Mutations in a minibinder against NimA

The target was the nitroimidazole reductase NimA (pyridoxamine 5'-phosphate oxidase superfamily) from Jiangellaceae, possibly a single domain of it.

Target sequence: MDVDPRTGMTILDADTCWELLASADVVRLAVVAAGDLEIFPVNAVVDGHTLVFATGEGTKLAAVTIARDVVLEADGADAARGVAWSVVVKGRAERLERFADIYRAEELPLRSWTTHPKQWFVRVRPARITGRRFVSAAGRGRGRR

Starting minibinder: MTKEEQLKFFERLDDYVDSGDYKSFLEALKAFNPEYEVDISEDGEDKNQDLIYIFRLLIRGFKVTVESDDDGYTIKYKPKDEQ

All structures and binding outcomes described here were computed, and none was measured.

1. The variant D18G/F55I/R60K was expected to be a weaker binder than the starting design, which served as the baseline. On the binder's first helix, D18 had formed a salt bridge with target R98. On its third helix, F55 had packed against target F99, while R60 had touched target I102, paired with E106 and hydrogen-bonded to the backbone of H116 and Q119. The variant could not be placed reliably, and no single mutation could be blamed.

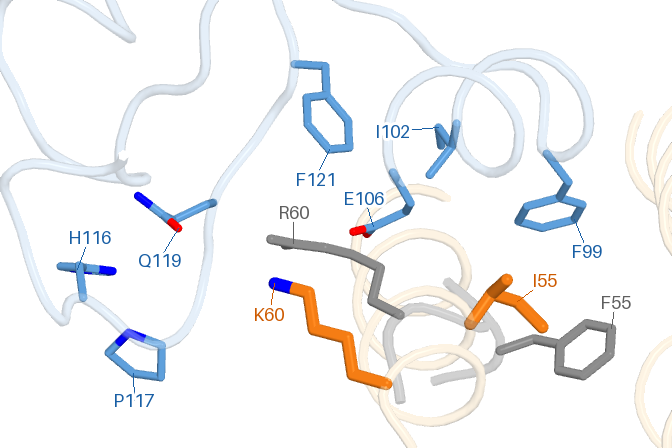
R60K and F55I near target F99, I102, E106, H116 and Q119, with old side chains gray, new ones orange and target residues blue. Here and below, any dashes link polar atoms that lie close in one sampled model; the text goes by what most predictions agree on, which may be fewer bonds.

2. D14I/F25L was inferior to the baseline by the score. Binder D14, on the first helix, had lain against target R98 and F99 and hydrogen-bonded to the backbone of F99 and A100, while F25, on the second, had touched F99. Isoleucine cannot form such side-chain bonds and leucine offers less surface than phenylalanine, so either might have contributed. The pose was uncertain.

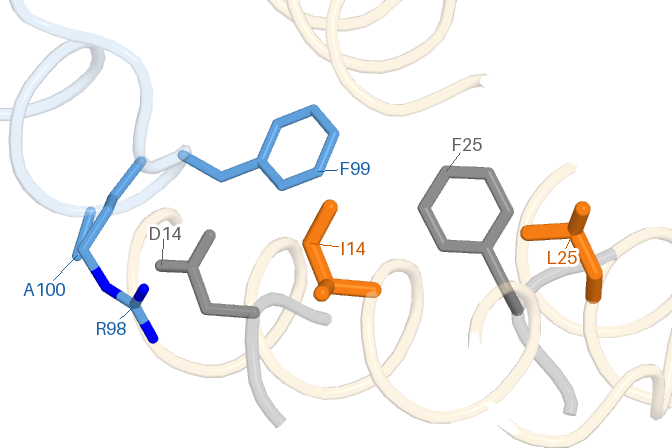
D14I and F25L, laid onto the earlier pose, with target R98, F99 and A100.

3. K3L left the score essentially unchanged, and the baseline was kept. The salt bridge from the binder's first helix to target E107 disappeared, and the leucine only grazed target R104. The binder shifted, losing contacts from Q6 and L7 to target Y103 but bringing V17 onto target F99 and D50 into a salt bridge with K118. The lysine's ion pair thus appeared dispensable.

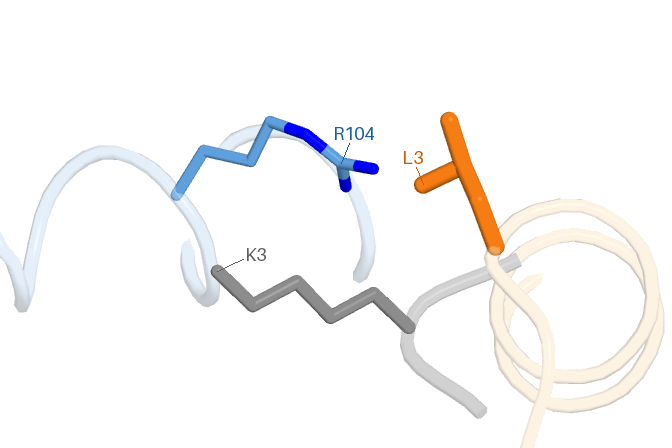
K3L beside target R104, with the old binder laid onto the new pose.

4. A weaker binder was expected from R56Y/Y77I. Binder R56, on the third helix, had packed against target E97, F99 and I102 and hydrogen-bonded to the E97 backbone. Y77, on the binder's third strand, had rested on target P117 and K118. A rigid ring may have fitted poorly in place of the flexible arginine, but no dependable pose emerged to show this.

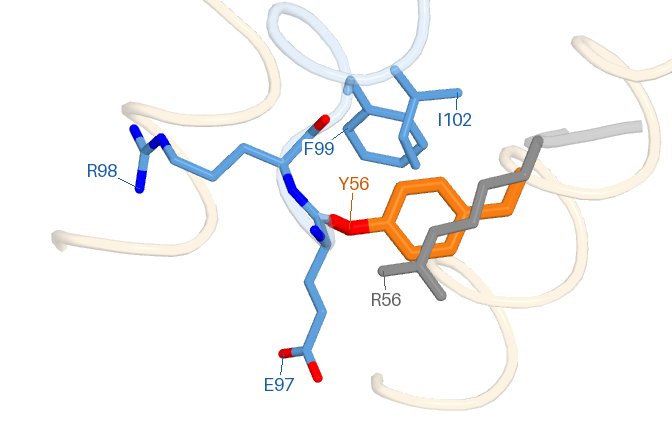
R56Y with target E97, R98, F99 and I102.

5. By the score, D14L/F55E was inferior to the baseline. It removed the hydrogen-bonding carboxylate of binder D14 and put a charge where binder F55 had met the ring of target F99. Burying glutamate against a nonpolar surface is generally costly, although the model settled on no clear arrangement and the two effects were not separable.

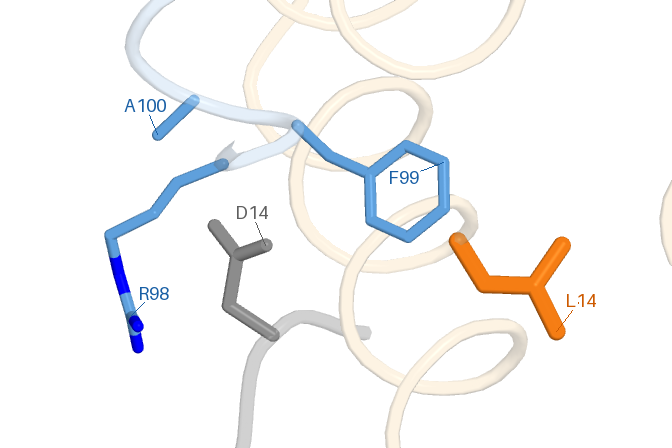
D14L, laid onto the earlier pose, with target R98, F99 and A100.

6. K3R/D14V/L57F was expected to bind more weakly. Arginine kept the charge with which binder K3 had paired with target E107, and phenylalanine enlarged binder L57, a third-helix residue that had touched target P117. Valine could not reproduce the hydrogen bonds of D14, making it a plausible cause, though the complex was too uncertain to confirm that.

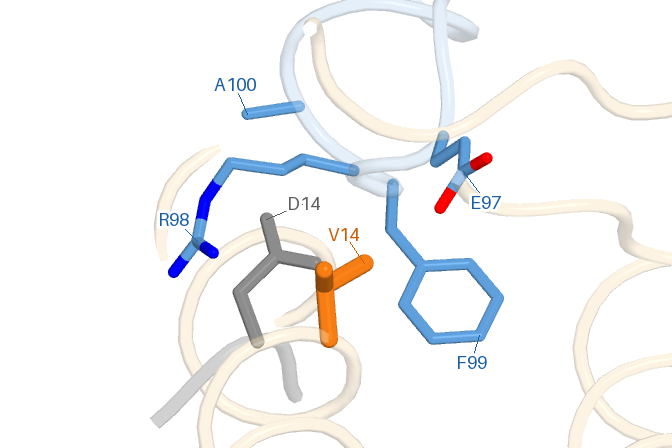
D14V, laid onto the earlier pose, with target E97, R98, F99 and A100.

7. D18T scored about level with the baseline and was not retained. The salt bridge to target R98 was lost, and threonine found no lasting partner. The binder shifted, giving up contacts from K3, Q6 and L7 while F32 reached target Y103 and F55 reached I102. The new packing may have offset the losses.

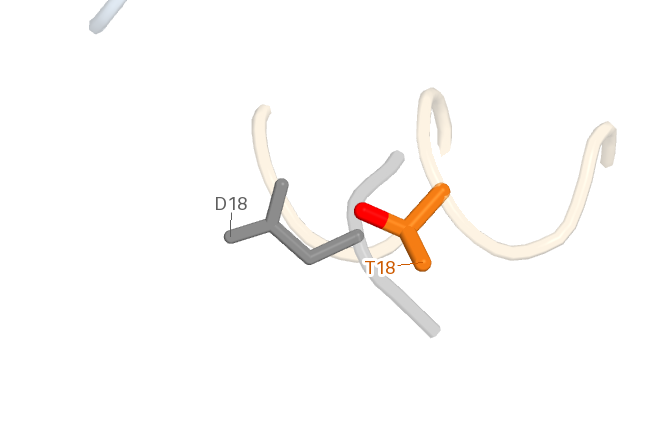
D18T, with the old binder laid onto the new pose and no target residue near enough to draw.

8. L7E/F10W, both on the binder's first helix, was expected to bind about as well as the baseline, which stayed in place. L7 had packed on target A100, Y103 and R104, whereas glutamate made no persistent contact. Tryptophan kept the contacts of F10 with target F99 and Y103 and added A100. In the shifted pose, binder F55 also met target Y103, perhaps compensating for the leucine.

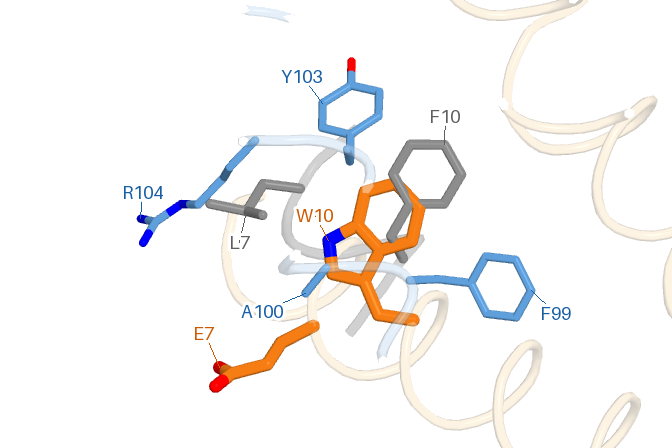
F10W and L7E with target F99, A100, Y103 and R104.

9. On its own, D14I was inferior by the score. It gave no trustworthy pose, and it isolated the importance of this binder position. Target F99 and A100 begin a helix, where backbone NH groups lack their usual partners. Aspartate probably capped that helix end, which none of the nonpolar replacements could do.

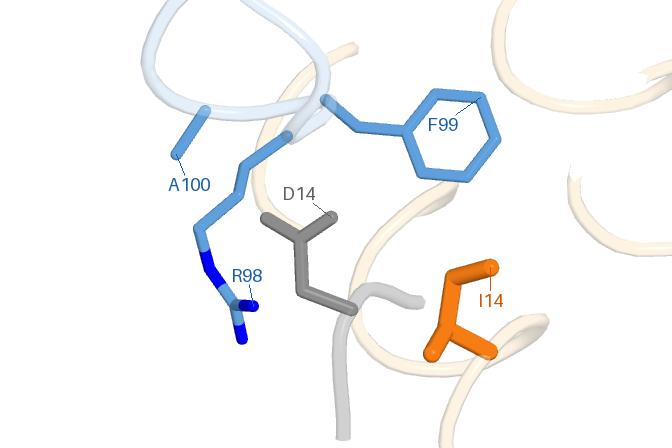
D14I, laid onto the earlier pose, beside target R98, F99 and A100.

10. With D18R/Y77W, the score was much the same, and the baseline stood. Neither new residue held a contact, so the binder lost its salt bridge to target R98 and its third-strand packing on P117 and K118. The pose moved, with binder V17 reaching target F99 and I52 reaching I102. Neither D18 nor Y77 seemed essential.

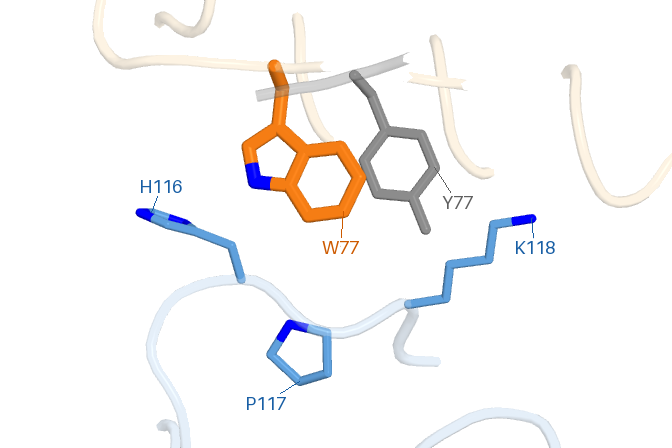
Y77W with target H116, P117 and K118.

11. L7Y/R60E/Y77H was expected to be a weaker binder. It enlarged binder L7, which had lain against the target helix bearing Y103, and shrank the ring that had met target P117 and K118. It also reversed the charge of binder R60, the partner of target E106. Repulsion there was a reasonable suspect, but the binder's placement was unresolved.

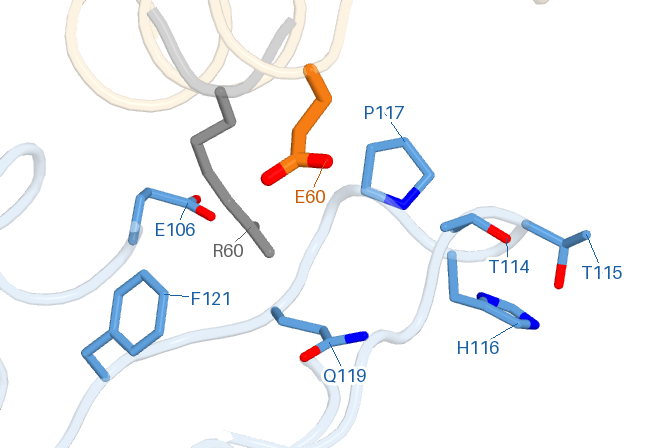
R60E with target E106, T115, H116, P117 and Q119.

12. The score rated F10M/D14P inferior to the baseline. Methionine replaced the binder ring that had packed on target F99 and Y103. Proline removed the carboxylate that had bonded to the target backbone and could also have distorted the binder's first helix. No credible complex was obtained.

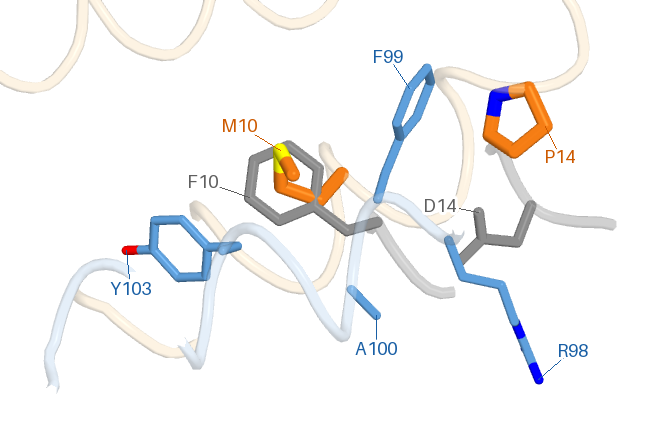
F10M and D14P with target R98, F99, A100 and Y103.

13. Weaker binding was predicted for E11I/I59H/R60K, and the starting design remained the baseline. Binder E11 had formed a first-helix salt bridge with target R104, which isoleucine could not maintain. Histidine brought polarity to where binder I59 had packed on target F99 and I102, and lysine offered fewer hydrogen-bond donors than R60. Without a reliable pose, their contributions remained unknown.

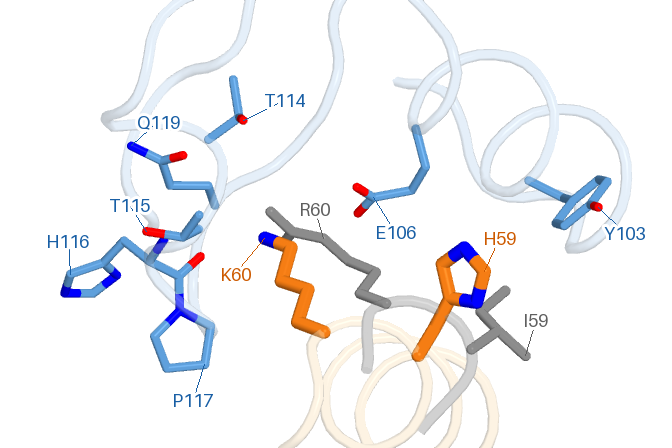
R60K and I59H, laid onto the earlier pose, with target Y103, E106, H116 and Q119.

14. Q49D was expected to be a stronger binder and became the baseline. Q49, on the binder's third helix, had made no stable contact, whereas aspartate formed a salt bridge with R95 on a target strand, despite lying near the like charge of target E57. The pose shifted: binder D50 paired with target K118, V17 met F99 and I52 met I102, while K3, Q6 and L7 lost contacts. Similar rearrangements had brought no gain with K3L, so the R95 bridge was the likeliest source of the improvement.

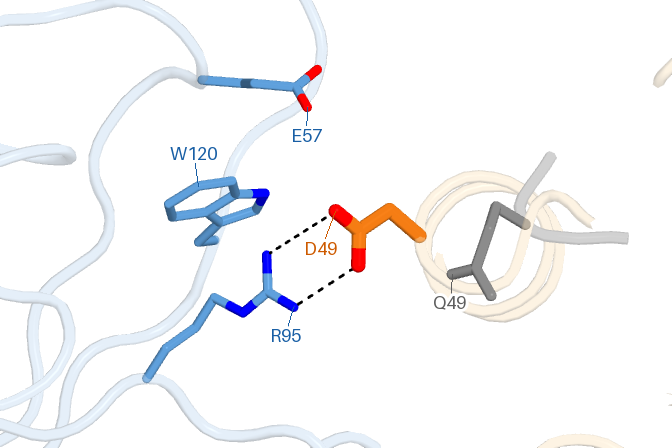
Q49D with target E57, R95 and W120, the old binder laid onto the new pose.

15. F10Y/L13Y/Y53W was far inferior to the new baseline by the score. Binder F10 had packed on target F99, A100 and Y103, L13 on F99, and the third-helix residue Y53 on K118. Every replacement was larger, and two brought hydroxyl groups toward the nonpolar patch around F99. Crowding or buried polarity might have been responsible, but the pose could not be established.

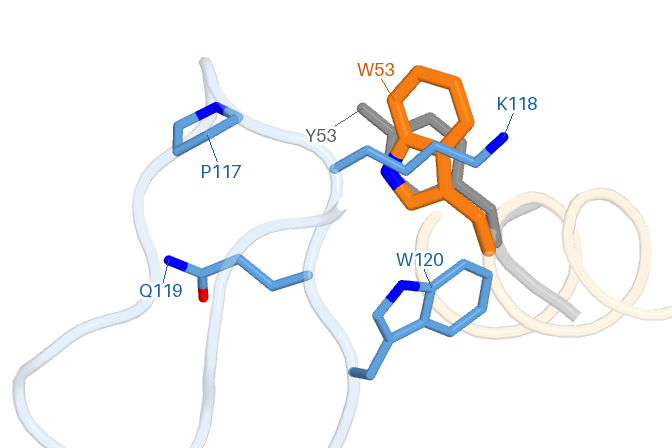
Y53W with target P117, K118, Q119 and W120.

16. Y53F/R56Q was superior by the score and was carried forward. Lacking the hydroxyl, binder F53 packed on target P117 as well as K118. In the baseline pose, binder R56 had touched target I102, Q119 and F121 and formed a salt bridge with E106. Glutamine hydrogen-bonded to E106 instead, keeping the I102 contact and a bond to the Q119 backbone, and binder R60 gained a bond to the P117 backbone. A smaller, neutral polar residue may have fitted better, though neither mutation was tested alone.

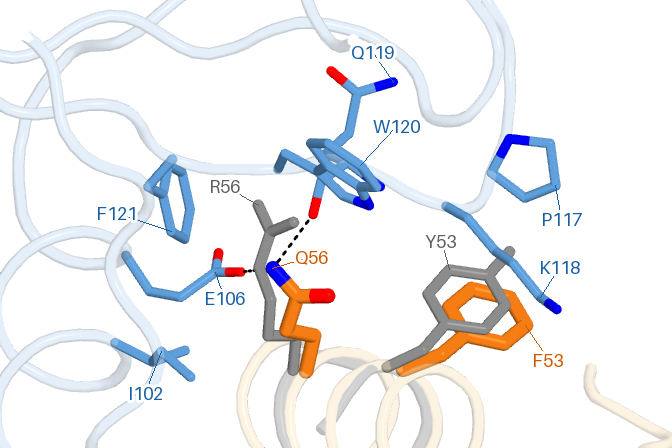
R56Q and Y53F with target I102, E106, P117, K118, Q119 and F121.

17. A stronger binder was expected from K3R/D46Y/I59L, which replaced the baseline. Binder position 3 and loop position 46 made no steady contact before or after, and L59 packed on target Y103 and E106 as isoleucine had. Binder F32, on the second helix, gained contact with Y103, while R60 lost its bond to the P117 backbone. Leucine may have suited the helix better, but the contacts did not clearly explain the gain.

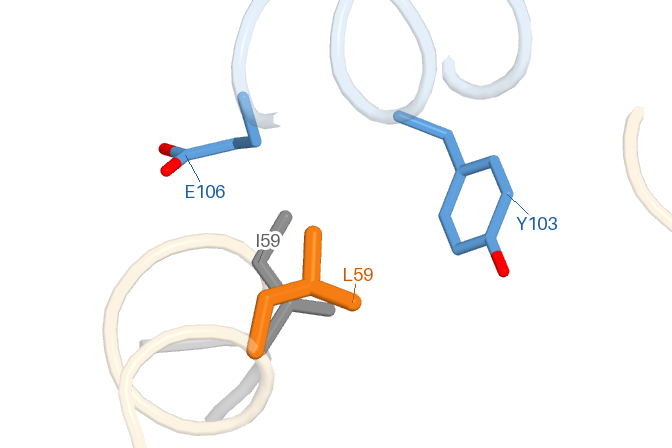
I59L with target Y103 and E106.

18. F10W/V17I was expected to be a much weaker binder, and the baseline was kept. Both first-helix positions retained their partners, binder W10 touching target F99, A100 and Y103 and I17 touching F99, so the contacts did not account for the decline. F10W had been tolerated alongside L7E in the starting design. The added bulk may have been excessive only with I17 or in this later background.

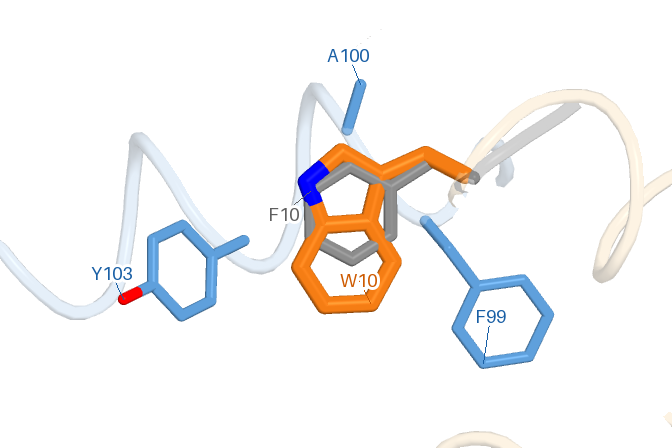
F10W with target F99, A100 and Y103.

The best design was variant 17, carrying K3R/D46Y/Q49D/Y53F/R56Q/I59L relative to the start. It was far superior to the starting design by the score, and its interface was predicted with confidence.

Final sequence: MTREEQLKFFERLDDYVDSGDYKSFLEALKAFNPEYEVDISEDGEYKNDDLIFIFQLLLRGFKVTVESDDDGYTIKYKPKDEQ

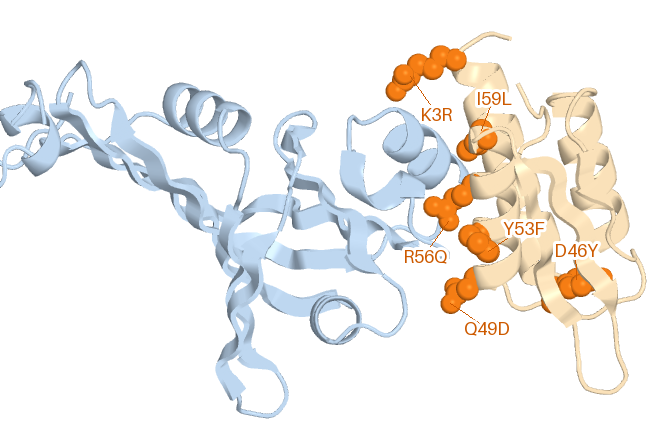
The final complex, with the target pale blue, the binder pale orange and side chains that differ from the start as orange spheres.

The predictions favored a nonpolar cradle for the target helix bearing F99, I102 and Y103, built from binder F10, L13, V17, F25, F32, I52, F55 and L59. They also favored aspartate at binder position 14, bonded to the backbone at the start of that helix, and aspartate at 49, paired with target R95. Phenylalanine at 53 against target P117 and K118 and glutamine at 56 facing E106 were favored as a pair. Salt bridges from binder D50 to target K118 and from D18 to R98 completed the interface, although the latter had been dispensable in the starting design.

The clearest thing to avoid was a nonpolar residue at binder position 14. Enlarging several residues around target F99 together, or putting polar side chains at binder positions 55 or 59, was also disfavored, as was replacing R60 in the starting design, but those changes were seen only in combination with others.